The target is a GST N-terminal domain-containing protein from Peronosporaceae, with this sequence: MSTPAPLPQLYIYDHCPFCCRARVALGLKQVKYDVLFLANHDEATPIALVGSKQAPILVPVGEKPFPESWDIVSYVDTHYGGAPILKEASGREDLGKWIDTAMPLLVTLYLPRFHAAPLPEFTLRESRDYFKAKKEKSFGSFSDNIAKSPELVAQVNQLLLQLEPMLHSNHSVNAELSYDDLDLFGRLRGLTLVKGVEWPAKVRAFLEFFSEAGDVPLYDNVVKI

The binder, a nanobody, starts out as: EVQLVESGGGLVQPGGSLRLSCAASGFRFGAFYMSWVRQAPGKGLEWVATINVYGSKKDYVDSVQGRFTISRDNAKKSLYLQMNSLRAEDTAVYYCARVSPQIPNTPDGVDKRGQGTLVTVSS

The predicted pose of the binder on its target:
């Protein structure tokens, strides 16, 4: 047979925290699959696949495409790599409060940096312009938000110190591998673009573990701003 | 299969209260943002309220702010809407909805919903 066997296909943006959930799940289950980066301004491709502009989208071999990162994670965990390995999200109140407090700061810091970074979804100027126009409507001027960074980074550094004792280990939020791990990894990864972030050792080890397990590089090799 | 079953609707006078419930099954309920959406007679689907996975963030359309409270119980896989100070314009079929966290506060974000429960606010 000269034609290689078909693989599941995952349509993503590299920067997207929801896409990271799916990538890490596939990596943890040791699934061979094709990564397909969408241009950020491309509405036609995701609409043709699933009826709306969203990512990630999984196309299992011989099956219909479907969206929604947690549905994809659940599908991957139950259909590949043997028995399921992921426990449900814990519902921990401490983690939920941390996330609600941190996320406005994180989004403010990393959206302008996603825009500036050499990511595959932004290869075309049209995609960079589309992303900026859309995100600035909801999150404010990218240039203003970059200018605020020293103050925001100081706050984020304090929040990361609070996060460290919430982690059960260097590679898990809870005693067992769970949806919380994939969620937290996706939320934190973009901060690796941000100059001045001071990673507590346990939090950094957590990021490195899931980056390796999911084959989802951190942004260490991108110039930090 | 994903199932969402609403209950608690009925006829109530203006100023009254109702509590809607939604029983969820067939998916990891605690991993999903949930919403209530409604459809008034002859109108399109309208977003009412959204709650995050932890129950720590709740968003409401302006017309119900201060009168309605969304809540969830992840152990019971249940979603609730407490509706106080009801008005005639609240008359609608109310749907429990699983929503995309990327577009959570709009009908466009609804990816699964139930059959609905009718709330009629009338003298």
């Amino acid at each position: 047979m000269s034609t290689p066997a078909p693989l599941p296909q995952l349509y993503i943006y590299d920067h997207c925290p929801f896409c990271c959930r799916a990538r890490v799940a596939l990596g943890l289950k040791q699934v061979k699959y094709d990564v397909l980066f969408l241009a950020n301004h491309d509405e036609a491709t995701p609409i043709a696949l699933v009826g709306s502009k969203q990512a990630p989208i999984l196309v299992p071999v011989g099956e219909k495409p479907f969206p929604e990162s947690w549905d994809i994670v659940s599908y991957v965990d139950t259909h590949y790599g043997g028995a399921p390995i992921l426990k449900e999200a814990s519902g921990r109140e401490d983690l939920g409060k941390w996330i609600d407090t941190a996320m406005p700061l994180l989004v403010t810091l990393y959206l302008p940096r996603f825009h500036a970074a050499p990511l595959p979804e932004f290869t075309l100027r049209e995609s960079r312009d589309y992303f900026k126009a859309k995100k600035e409507k909801s999150f404010g001027s990218f240039s203003d938000n970059i200018a605020k960074s020293p103050e925001l980074v100081a706050q984020v550094n304090q929040l990361l110190l609070q996060l460290e004792p919430m982690l059960h280990s260097n590679h898990s939020v809870n005693a067992e591998l769970s949806y919380d791990d994939l969620d937290l990894f996706g939320r934190l990864r973009g901060l690796t673009l941000v100059k001045g972030v001071e990673w507590p050792a346990k939090v950094r080890a957590f990021l490195e573990f899931f980056s390796e397990a999911g084959d989802v590089p951190l942004y260490d090799n991108v110039v930090k701003i | 299969e994903v199932q969402l079953v609403e209950s608690g609707g009925g006829l109530v006078q203006p100023g009254g209260s109702l509590r809607l419930s939604c029983a969820a099954s067939g998916f990891r309920f605690g991993a999903f943002y949930m919403s209530w959406v409604r459809q008034a007679p002859g109108k399109g689907l309208e977003w009412v309220a959204t709650i995050n996975v932890y129950g720590s963030k709740k968003d409401y359309v302006d017309s119900v702010q201060g009168r309605f409270t969304i809540s969830r119980d992840n152990a019971k896989k249940s979603l609730y809407l407490q509706m106080n100070s009801l008005r005639a314009e609240d008359t609608a079929v109310y749907y429990c909805a699983r929503v995309s966290p990327q577009i959570p506060n709009t009908p466009d974000g609804v990816d699964k919903r139930g059959q609905g429960t009718l709330v009629t606010v009338s003298s």

Every structure and binding outcome here comes from prediction, and none from measurement.

Against the starting design, our first template, S56→K in CDR2 (numbering each chain sequentially) is predicted to give a poorer binder. A small hydroxyl side chain becomes long and positively charged. Neither design can be placed reliably on the target, so no contact explains the loss.

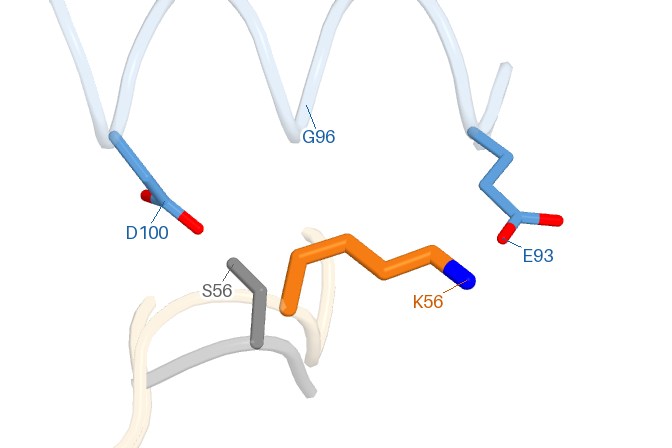
S56→K near target E93, G96 and D100, with the old side chain in gray, the new one in orange and target residues in blue. These views use one predicted model apiece and draw its polar contacts as dashes; the text counts only contacts that most of the models share.

Carrying R98→E in CDR3, the binder is expected to attach less firmly. The mutation turns a positive charge negative, but with both poses uncertain, we cannot say what that charge meets.

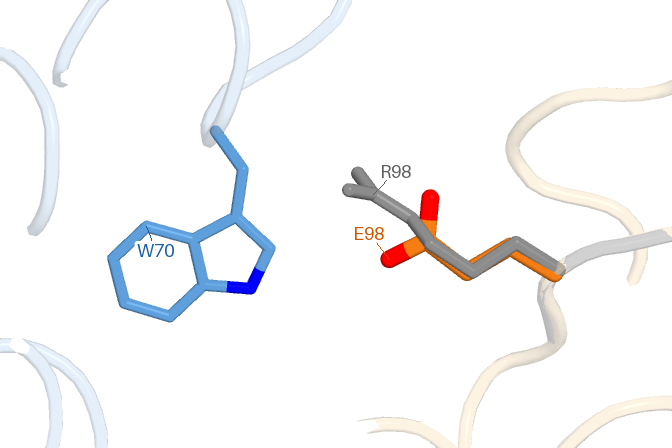
R98→E near target W70, with the old binder laid onto the new pose.

The S56→N variant is modelled as a weaker binder than the template. Asparagine keeps this CDR2 position neutral and polar while adding bulk. Again there is no dependable pose to interpret.

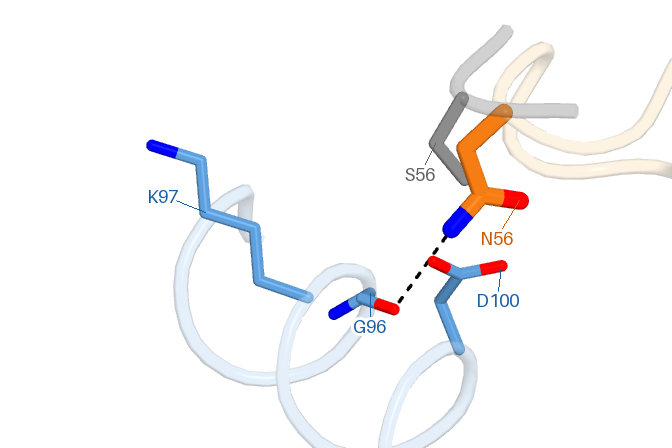
S56→N with target G96, K97 and D100.

Alter CDR1 with A31→E, and the predicted grip loosens. A methyl group gives way to a larger, acidic side chain, and without a trustworthy pose we cannot separate size from charge.

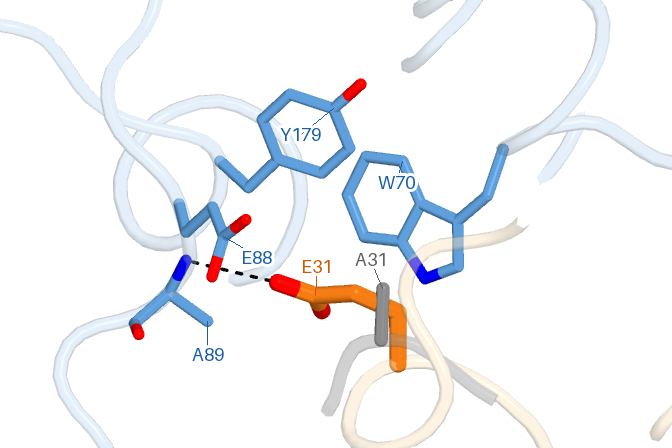
A31→E with target W70, E88, A89 and Y179.

For Q102→D in CDR3, the computed effect on binding is unfavorable. A neutral amide becomes a shorter acid, but the partners of both remain unresolved.

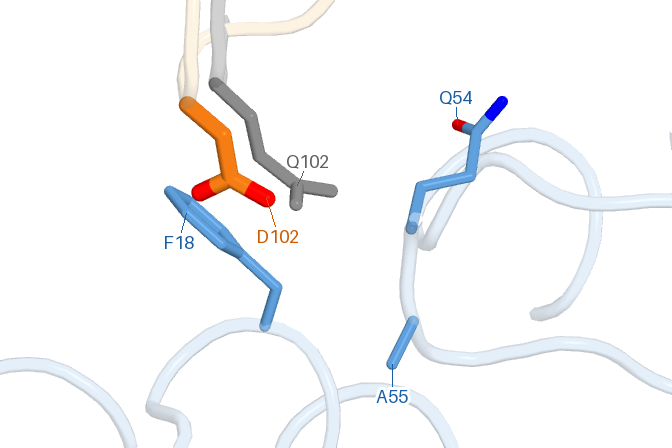
Q102→D with target F18, Q54 and A55.

Against the template, F32→L is predicted to leave the nanobody a poorer binder. This CDR1 position stays hydrophobic but loses its aromatic ring. The placement is too uncertain to show what either side chain touches.

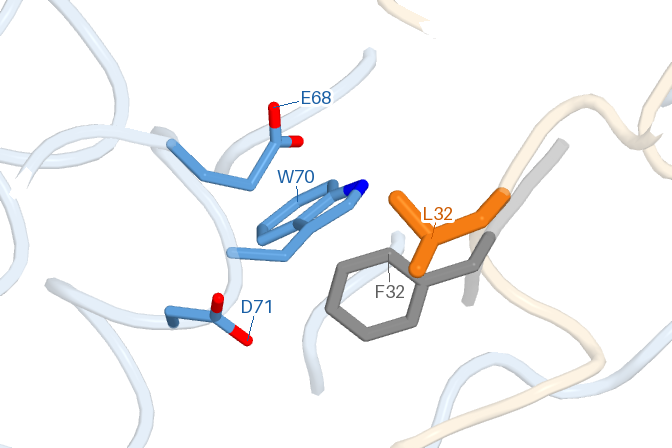
F32→L with target E68, W70 and D71.

With R28→V in CDR1, the binder is expected to attach about as firmly as before. A long cation becomes a short hydrophobic residue, and neither version has a well-defined pose. The starting design remains our template.

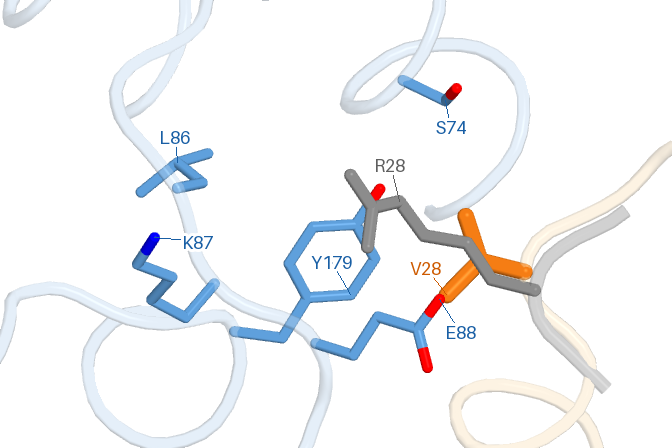
R28→V with target S74, L86, K87, E88 and Y179.

The P101→E variant is predicted to be a far stronger binder. Where the proline design has no reliable pose, this one does: the CDR3 glutamate lies against target F18 and forms salt bridges with target R21 and R187, all helical residues. Pairing with those arginines apparently outweighs repulsion from the target's nearby D183, and removing proline may also free the loop's backbone. This variant becomes the template.

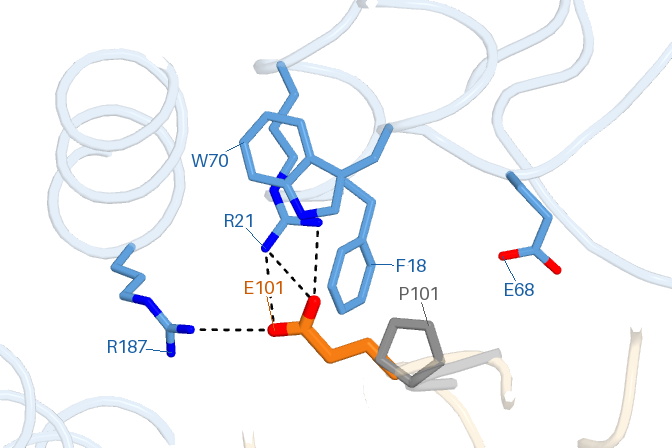
P101→E with target F18, R21, E68, W70 and R187.

Change that position again with E101→G, and the modelled grip loosens sharply. Both salt bridges vanish, and glycine only grazes target F18 and E68. New contacts appear elsewhere, with binder R28 and S100 hydrogen-bonding to target Y179 and E68, respectively, and binder Q102 leaning on target Q54, but they do not compensate. Since glycine also lifts proline's constraint, the glutamate side chain itself seems to be what matters.

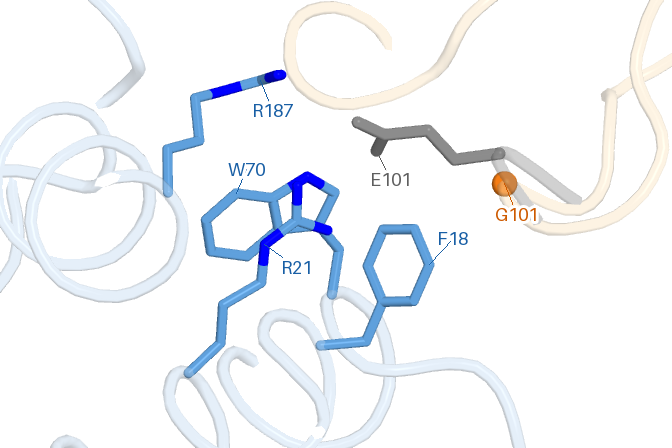
E101→G with target F18, R21, W70 and R187.

Next door, Q102→L has a strongly unfavorable computed effect on binding. Both residues rest against target F18, but only glutamine hydrogen-bonds to the backbone of A55, in a target loop. A new hydrogen bond from binder R28 to target Y179 is no substitute. Together with the earlier aspartate result, this suggests a need for glutamine's reach and neutral amide.

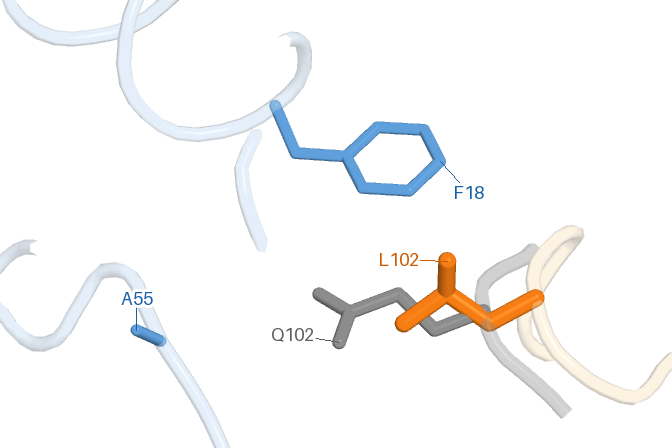
Q102→L with target F18 and A55.

Compared with the template, R98→Y is predicted to make a far poorer binder. The arginine forms a salt bridge with D71 on a target helix, whereas the tyrosine variant cannot be placed with confidence at all. That charge pair probably helps anchor CDR3, which would also fit the earlier loss with glutamate here.

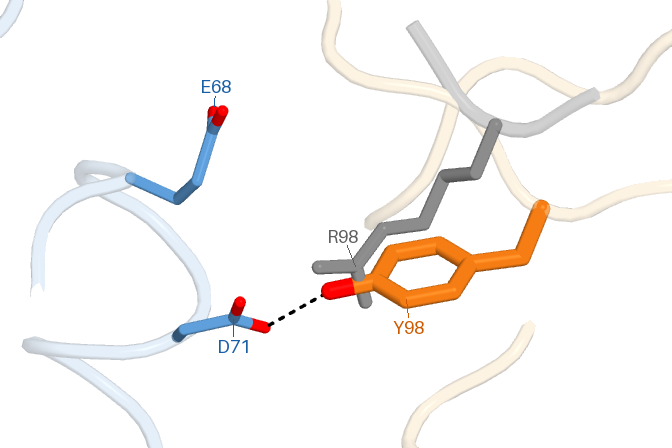
R98→Y with target E68 and D71.

Carrying F32→L, now on the template with E101, the binder is expected to attach much less firmly. Phenylalanine and leucine both sit against target W70, so the contacts alone do not explain the drop. A flat ring may simply fit tryptophan better than a branched chain does. Binder R28 again gains a hydrogen bond to target Y179, without rescuing the variant.

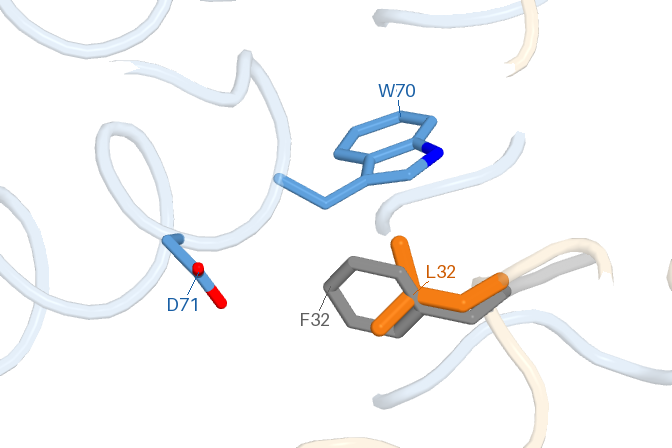
F32→L with target W70 and D71.

The Y33→F variant is modelled as about as effective a binder as the template. This CDR1 tyrosine only brushes target R187, and phenylalanine makes no consistent contact. The hydroxyl seems to contribute little, and the template keeps its tyrosine.

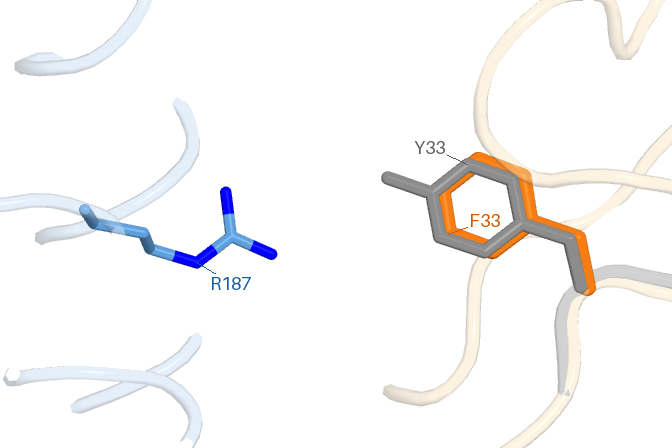
Y33→F with target R187.

Alter CDR2 with S56→T, and the predicted grip tightens. Threonine preserves serine's hydrogen bond to target D100 and adds packing against E93 and G96 on the same helical stretch. Elsewhere, binder D111 no longer sits close to the like-charged target D71. Lysine and asparagine both lack the hydroxyl, so keeping it while adding just a methyl group plausibly explains the gain. T56 joins E101 in the template.

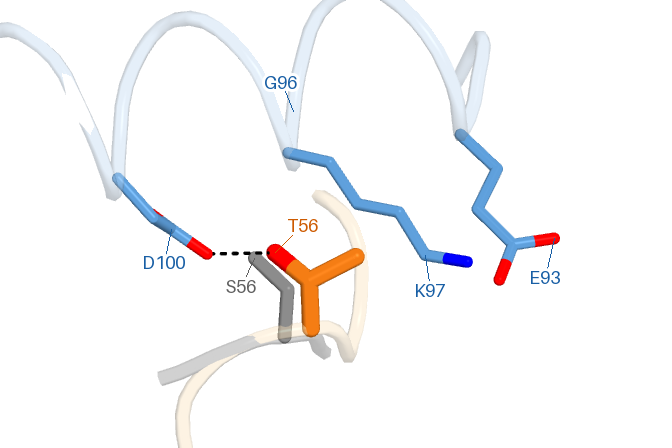
S56→T with target E93, G96, K97 and D100.

For R28→L, the computed effect on binding is strongly unfavorable. Leucine retains arginine's packing against target E88 and Y179 but loses the salt bridge to E88, a loop residue. The charge therefore looks important. Valine may have been tolerated earlier because that template had no settled interface to disrupt.

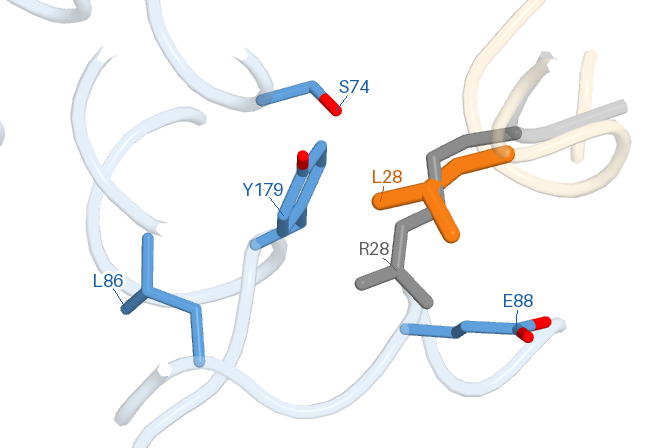
R28→L with target S74, L86, E88 and Y179.

Against the same template, R28→N is predicted to yield a poorer binder. Once more the packing on target E88 and Y179 survives and the salt bridge goes. This time binder K77 pairs with target E88, perhaps softening the loss, while binder S100 and the backbone of binder E101 hydrogen-bond to target E68. E101 escapes the repulsion of target D183 but loses its bridge to target R187, and binder Q102 comes off target F18. A CDR1 mutation can thus rearrange the modelled contacts of CDR3.

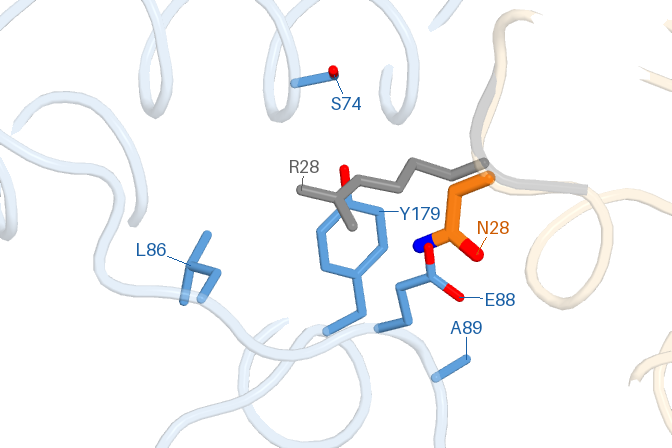
R28→N with target S74, L86, E88, A89 and Y179.

Carrying V53→Q in CDR2, the binder is expected to attach more firmly. Valine has no lasting contact with the target, while glutamine just reaches target D183 and R187. A longer, polar side chain may suit this charged patch, though such light contact is a thin explanation. The mutation is kept.

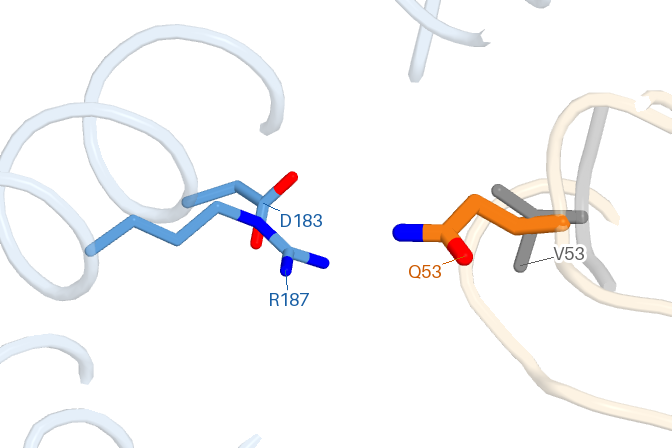
V53→Q with target D183 and R187.

The best design overall combines V53→Q, S56→T and P101→E. It has a confidently modelled interface and is predicted to bind far better than the start. Its sequence is: EVQLVESGGGLVQPGGSLRLSCAASGFRFGAFYMSWVRQAPGKGLEWVATINQYGTKKDYVDSVQGRFTISRDNAKKSLYLQMNSLRAEDTAVYYCARVSEQIPNTPDGVDKRGQGTLVTVSS

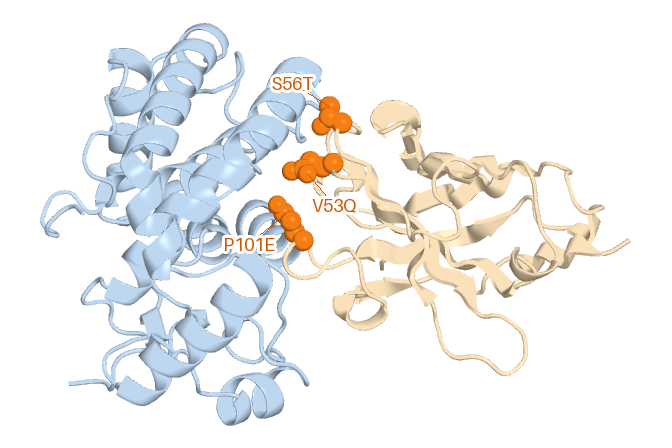
The whole final complex, with the target in pale blue, the binder in pale orange and the side chains that differ from the start as orange spheres.

So what does this target want from a binder? In CDR3, the predictions favor glutamate at 101 to pair with target R21 and R187, arginine at 98 to pair with target D71, and glutamine at 102 to lie against target F18 and reach the backbone of target A55. In CDR1, they favor arginine at 28 for target E88 and an aromatic ring at 32 for target W70. A small residue seems to suit binder position 31, where alanine nestles against target W70 and Y179 and hydrogen-bonds to W70 through its backbone.

In CDR2, the predictions favor threonine at 56, hydrogen-bonded to target D100 and resting on target E93, G96 and K97, along with glutamine at 53. Binder N52 also hydrogen-bonds to target D100, and binder Y54 lies across target G91, L95, G96 and I99 while hydrogen-bonding to target D183, though no variant tests either position.

The predictions argue against proline or glycine at binder position 101, lysine or asparagine at 56, an acid at 31 or 102, and giving up the arginine at 98. They also argue against leucine at 28, 32 or 102, where it preserves the packing but sacrifices a charge, a ring or a hydrogen bond.